# Mutating a nanobody against a Mycena RlpA-like domain

The target is an RlpA-like protein double-psi beta-barrel domain-containing protein from Mycena.

Target sequence: MQFKFLALLSAFVTVAVAQELEDSGHLFIPDGALGSCGNPVLDTDLAVALGPAHWSDAFCGQTIQVAVQGSPSETVSVVVQDECLTCLKNQILLTPAAFTALIGNSPNKTIPVIYNLPE

Starting nanobody (both chains are numbered sequentially): QVQLVESGGGSAQPGGSLRLSCAVSGSIFEIFSLGWFRQAPGKQRELVARIRDYRISPNYADSVKGRFTISRDNGWNTVYLQSNSLKPEDSAVYYCNVKSADEDSIEPVDYWGQGTQVTVSS

Modelled complex:
Amino acid sequence: MQFKFLALLSAFVTVAVAQELEDSGHLFIPDGALGSCGNPVLDTDLAVALGPAHWSDAFCGQTIQVAVQGSPSETVSVVVQDECLTCLKNQILLTPAAFTALIGNSPNKTIPVIYNLPE
Amino acid sequence: QVQLVESGGGSAQPGGSLRLSCAVSGSIFEIFSLGWFRQAPGKQRELVARIRDYRISPNYADSVKGRFTISRDNGWNTVYLQSNSLKPEDSAVYYCNVKSADEDSIEPVDYWGQGTQVTVSS
């Protein structure tokens, strides 16, 4: 008499939730300086520097979406090109071109942002 | 009024050292970088060393790496250039530079000192 045990395989579906991060975005002036990704970063590039909490060499050259918190659907695509070693928590740095794309011709040097990391 | 005043220039023998200082005074809205540039006769002004507000490690021109050290005080009121192992090729007018925010524009403002002469004997 053979007892066959039916093993129920519970499949755990791990849903990768896109991490939306909120903090301040600060203007930085790379002025053609070599970034942490090994490329010169121009003020006219649509570029971002990530803080130590989120920095990875694997993100170099990848695009992320950034928006002003008050307008989360109006995103600007920026390329990860540098590390912000002085940034706290979820703070990021944005080039002048990225700032202009987000808020237009404004003298503001700090804006409330929402952004994602590359997946 | 923003003022940058360099000091510590002068003459040195090859292999000698000079310490340049730059005193920064006046109302500066927000500093993005402090640096030293130099200009030899008949040449373009070139970067020597720069500290940026978002980085810990300074940036150096290849020609001075390992010989020159830039530093600053905690208040960003003084920037220094310790210039060791001097060569005749280092002879130039050295300029202090501050790049700061402008309250009325996204575009930064550059401030320059009057320059200090460094002369290394040939």

Every structure and binding outcome here comes from computation, not from measurement.

## Step 1: R50D+I106L

The binder's R50, in CDR2, forms a salt bridge with target D31, while I106, in CDR3, rests against target L27 and F99. What does R50D+I106L do?

Prediction: Computed binding goes down sharply, and no reliable complex emerges. Aspartate would turn attraction to D31 into repulsion, though the leucine may also contribute.

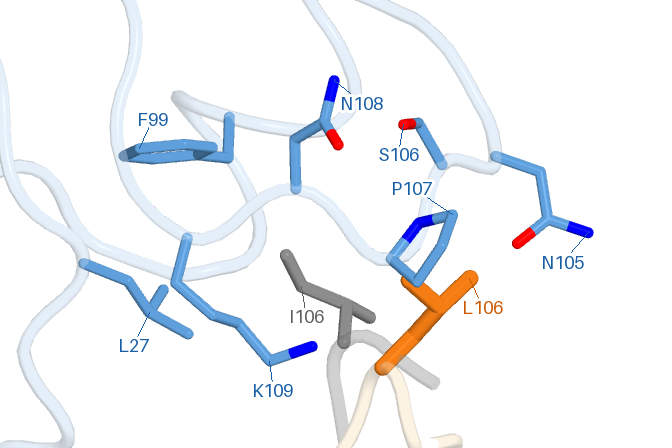
I106L overlaid on the parent's pose near target L27 and F99, with the old side chain gray, the new one orange and target residues blue. The close-ups each come from a single predicted structure, whose polar contacts are dashed; the text goes by what most predictions agree on, which may be fewer bonds.

## Step 2: Y54V+I56Y

In CDR2, Y54 lies against target F28 and L93 and shares a backbone hydrogen bond with target L85, which I56 also touches. How does Y54V+I56Y fare?

Prediction: It ranks far lower than the parent, with its placement uncertain. Valine may cover too little hydrophobic surface, or the new tyrosine may crowd L85.

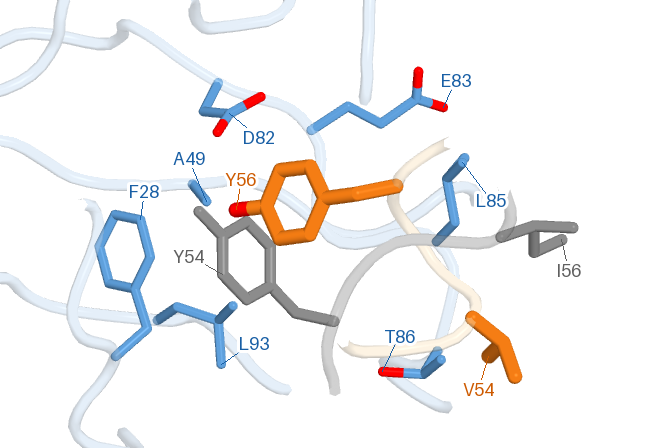
Y54V+I56Y overlaid on the parent's pose near target F28, L85 and L93.

## Step 3: Y54F+S105T

Y54F removes the hydroxyl from the ring beside target F28 and L93. S105T adds a methyl to a CDR3 serine that has a backbone hydrogen bond with target K109. What follows?

Prediction: Predicted affinity falls steeply, and the model cannot settle on a pose. The known contacts do not explain so large a loss from such conservative mutations.

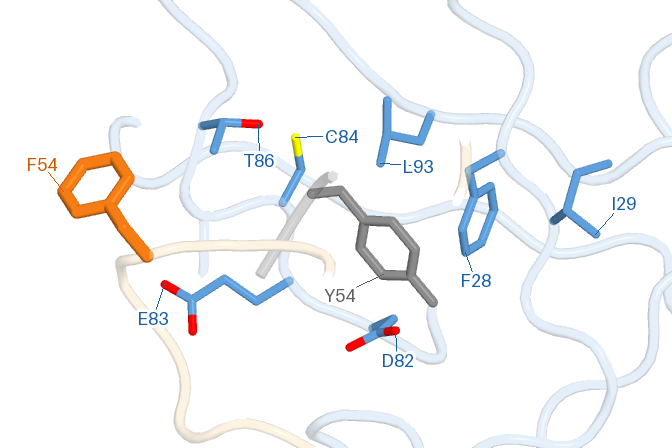
Y54F overlaid on the parent's pose near target F28, D82 and L93.

## Step 4: F29D+A101V

The binder's F29, in CDR1, has no stable partner, and A101, in CDR3, touches target K109. What comes of F29D+A101V?

Prediction: Computed binding goes up, and this variant becomes the parent. D29 forms a salt bridge with K109, which V101 still touches. Binder F32 gains target F28 and binder I106 gains target P107, although binder D102 and S105 lose their backbone hydrogen bonds to K109, and binder D110 nears the like-charged target D31. The new charge pair plausibly helps, but neither mutation is tested alone.

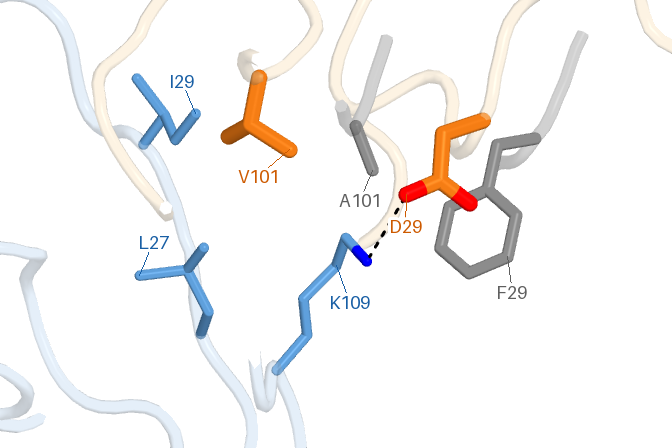
F29D+A101V near target L27, I29 and K109.

## Step 5: I56R+I106T

Binder I56 touches target L85, and I106 now meets target L27, P96, F99 and P107. How does the more polar I56R+I106T compare?

Prediction: It ranks lower. R56 still reaches L85, but binder Y54 loses its backbone hydrogen bond there. T106 makes a backbone hydrogen bond with target S106 yet keeps only L27 of the hydrophobic patch. That lost packing is a likely cost, though R56 may share the blame.

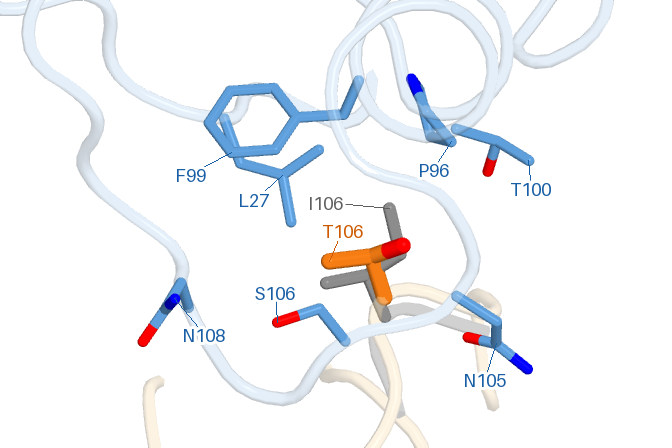
I106T near target L27, P96, F99 and S106.

## Step 6: S100D

S100, in the binder's CDR3, only grazes target I29. Does S100D matter?

Prediction: The variant is less likely to bind, by the model. D100 grazes I29 just as serine does, so the contacts leave the drop unexplained.

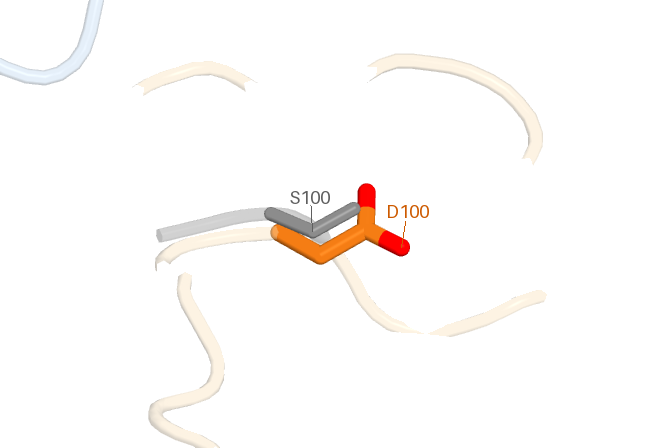
S100D, with no target residue near enough to draw.

## Step 7: K99L+E103M

In CDR3, K99 lies along target I29 and D31 and forms a salt bridge with the latter. E103 makes no lasting contact. What happens with K99L+E103M?

Prediction: Computed binding goes far down, leaving no dependable pose. Leucine cannot pair with D31, a probable cause, although the methionine's effect cannot be separated.

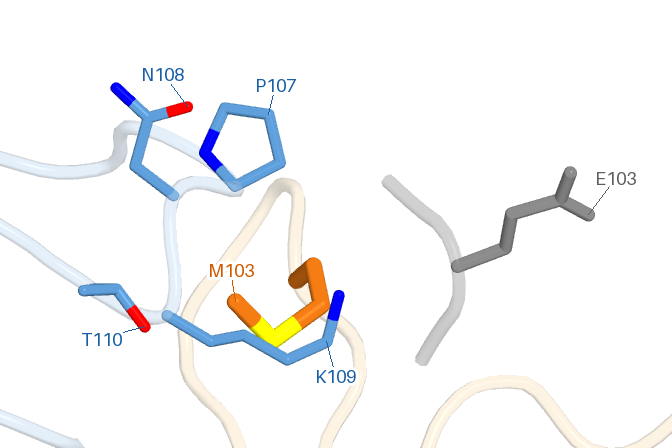
E103M overlaid on the parent's pose near target P107, N108 and K109.

## Step 8: K99R

K99R keeps a positive charge where the binder's lysine meets target I29 and D31. What is the effect?

Prediction: Predicted affinity falls. R99 retains the salt bridge, and binder D110 is no longer close to D31, but the contact with I29 disappears. The site seems to favor lysine's shape as well as its charge.

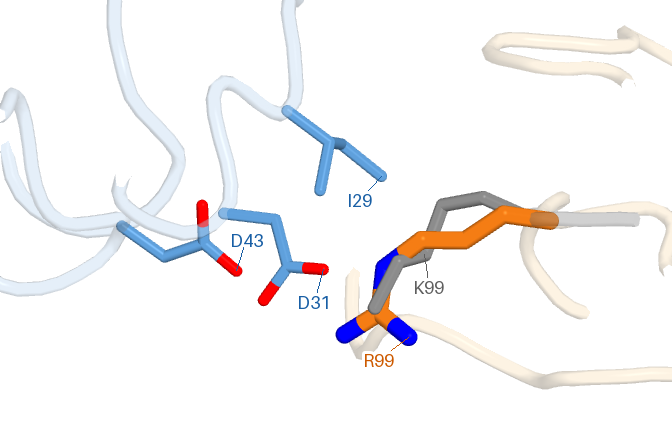
K99R near target I29, D31 and D43.

## Step 9: D104G+V109Y

In CDR3, D104 only brushes target P107, and V109 has no consistent target contact. Where does D104G+V109Y rank?

Prediction: It ranks higher, and both mutations pass into the new parent. G104 still brushes P107, Y109 finds no steady partner, and binder Y54 loses its backbone hydrogen bond with target L85. These contacts do not account for the gain; the loop's flexibility or charge may matter.

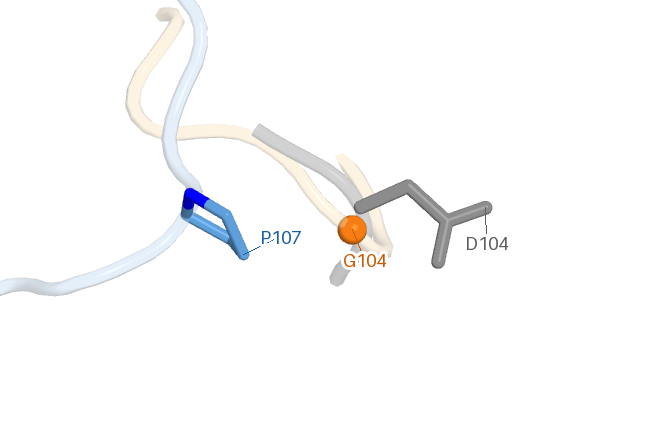
D104G beside target P107.

## Step 10: F32H+Y54A

The binder's F32, in CDR1, covers target L27, F28 and I29, while Y54 meets target F28 and L93. What does F32H+Y54A bring?

Prediction: The model finds binding far less likely and offers no trustworthy pose. Histidine is more polar and alanine much smaller, so both probably weaken hydrophobic packing.

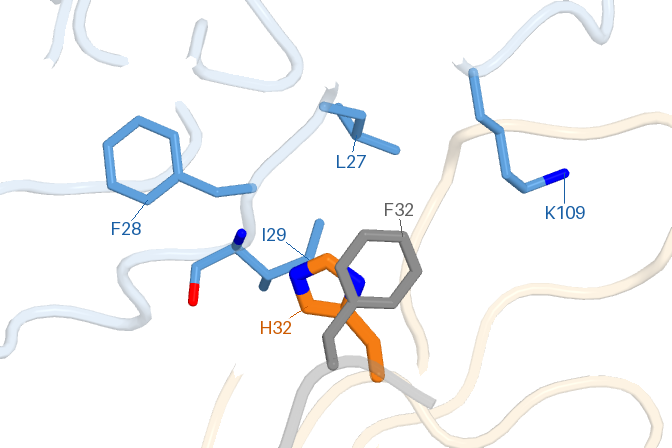
F32H near target L27, F28 and I29.

## Step 11: F32W+P108Y

Binder F32 sits on target L27, F28 and I29, and P108, in CDR3, sits against target I29, D43 and P96. How does the bulkier F32W+P108Y do?

Prediction: Predicted affinity falls heavily, with no clear docking position. Either ring could crowd the area around I29, and losing proline may loosen CDR3.

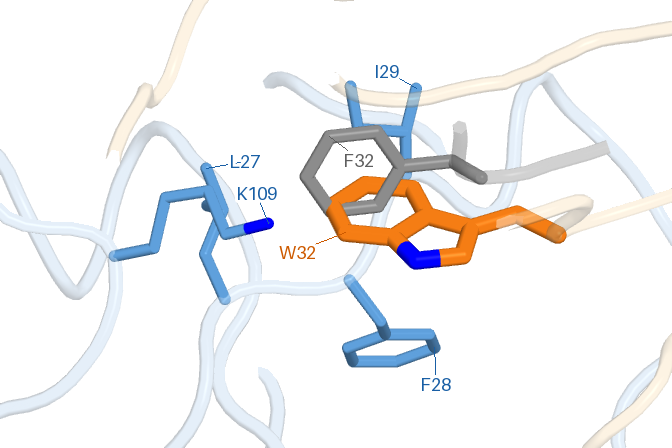
F32W near target L27, F28 and I29.

## Step 12: D29E+G104Y

Binder D29 pairs with target K109, and G104 makes glancing contact with target P107. What results from D29E+G104Y?

Prediction: The variant ranks below the parent. E29 loses the salt bridge, Y104 hardly engages P107, and binder I106 picks up target P96. Glutamate's extra length may misplace the charge, though removing glycine could also count.

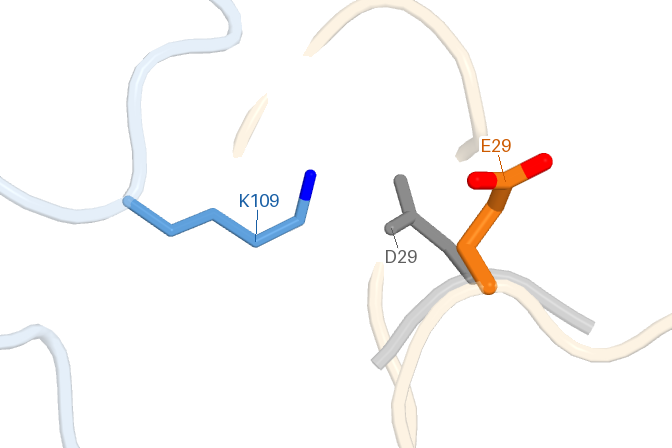
D29E near target K109.

## Step 13: R52F

R52, in CDR2, hydrogen-bonds to the backbone of target P30 and touches target A33. How does R52F change things?

Prediction: Computed binding goes up greatly, making this the parent. F52 packs against both P30 and A33. Binder R55 trades its hydrogen bond with target S36 for one to the backbone of target L34, and binder F32 lets go of target F28. This lone mutation suggests that the nonpolar proline and alanine suit an aromatic ring better than a charged group.

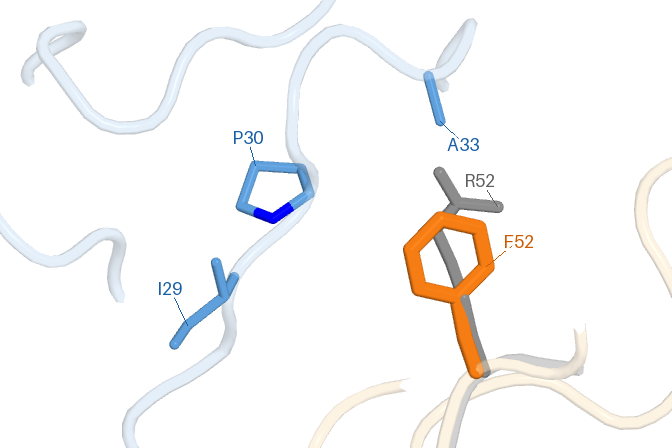
R52F near target I29, P30 and A33.

## Step 14: P108F

Binder P108 nestles against target I29, D43 and P96. What does P108F do on its own?

Prediction: It ranks far lower, and its pose is unresolved. Together with the tyrosine variant, this suggests that the position lacks room for an aromatic ring or depends on proline's rigidity.

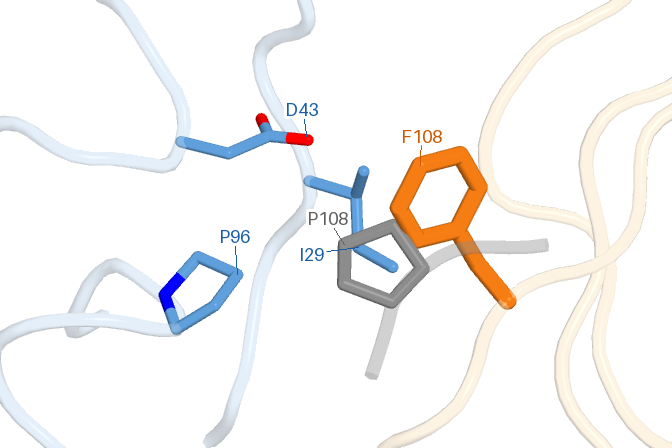
P108F near target I29, D43 and P96.

## Step 15: F32I+K99A

Binder F32 now touches target L27, I29 and K109, while K99 meets target I29 and D31. How does F32I+K99A compare?

Prediction: By the model, it is much less likely to bind, and no convincing complex forms. Alanine cannot make the D31 salt bridge, and isoleucine lacks phenylalanine's flat face; either could be responsible.

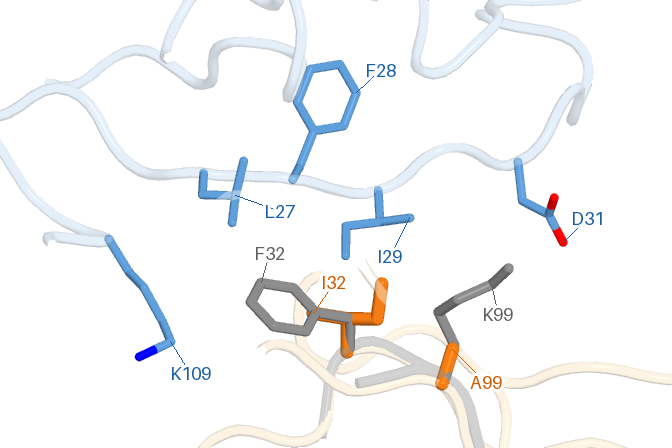
F32I+K99A overlaid on the parent's pose near target L27, I29 and D31.

## Step 16: F32W+R50Y

F32W enlarges the binder's ring on target L27, I29 and K109. R50Y replaces an arginine paired with target D31. What is the outcome?

Prediction: Computed binding goes down drastically, without a credible pose. Tyrosine gives up the salt bridge and tryptophan may be too large, but neither is tested in isolation.

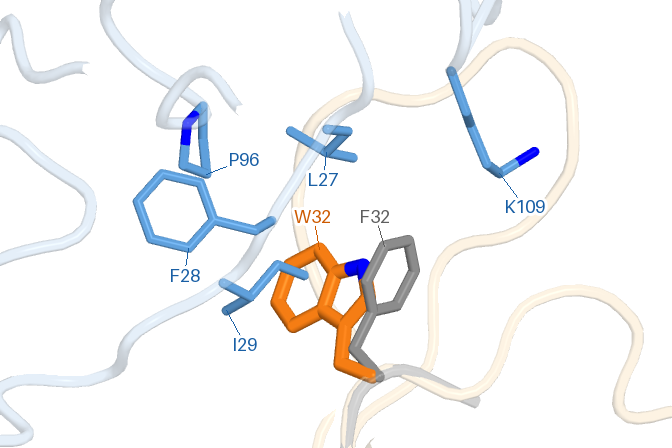
F32W overlaid on the parent's pose near target L27, I29 and K109.

## Step 17: Y54L

Binder Y54 spans target F28 and L93. Where does Y54L, which is hydrophobic but not aromatic, place?

Prediction: Far below the parent. L54 keeps L93 and makes a backbone hydrogen bond with target T86, but loses F28, while binder P108 loses target D43. Hydrophobicity alone seems insufficient here.

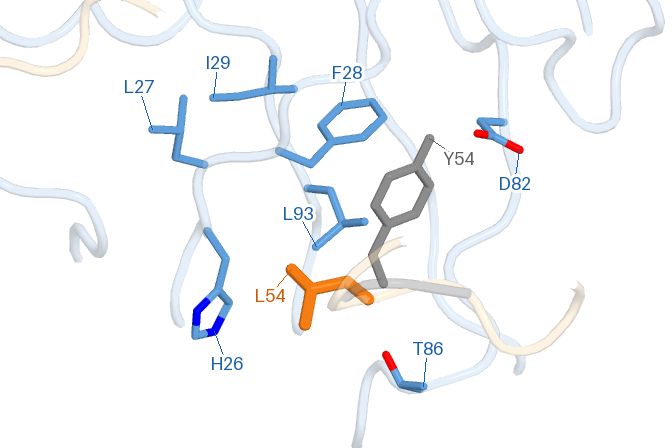
Y54L near target F28, T86 and L93.

## Step 18: Y54G

Y54G removes the binder side chain that meets target F28 and L93. How does the model respond?

Prediction: Predicted affinity falls by a wide margin. G54 loses both partners and merely skims target T86. Tyrosine's ring probably supplies needed packing, and the earlier phenylalanine variant leaves open whether its hydroxyl matters too.

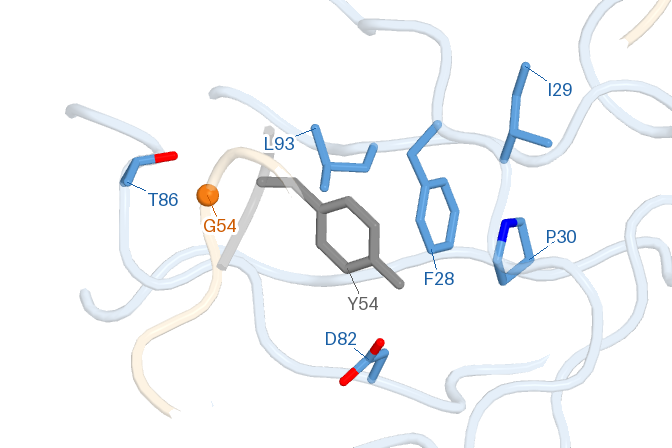
Y54G near target F28, T86 and L93.

## The final design

The best design, from step 13, carries F29D+R52F+A101V+D104G+V109Y. It ranks far higher than the starting nanobody, and its interface is predicted with confidence.

Final sequence: QVQLVESGGGSAQPGGSLRLSCAVSGSIDEIFSLGWFRQAPGKQRELVARIFDYRISPNYADSVKGRFTISRDNGWNTVYLQSNSLKPEDSAVYYCNVKSVDEGSIEPYDYWGQGTQVTVSS

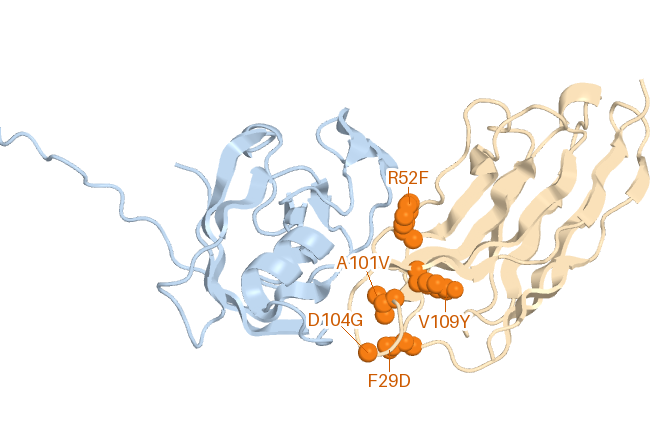
The final complex, with the target pale blue, the binder pale orange and the mutated side chains as orange spheres.

## What this target wants from a binder

The predictions favor nonpolar packing on and around the target's L27 to A33 stretch. The clearest evidence supports binder F52 on target P30 and A33, binder Y54 on target F28 and L93, and binder P108 on target I29, D43 and P96. Binder F32 on target L27 and I29, I56 on target L85, and I106 on target L27, F99 and P107 also look worth keeping, though they are only mutated in pairs.

The favored charges complement the target's: binder R50 and K99 face target D31, and binder D29 faces target K109. Binder R55 pairs with target D82 but is never varied. The model also favors G104 and Y109 together in CDR3, for reasons the contacts do not reveal.

The predictions argue against shrinking binder Y54, placing aromatic rings at 108, adding aspartate at 100 or removing the positive charges facing target D31. Even close substitutes call for caution, since K99R keeps its salt bridge and still ranks lower.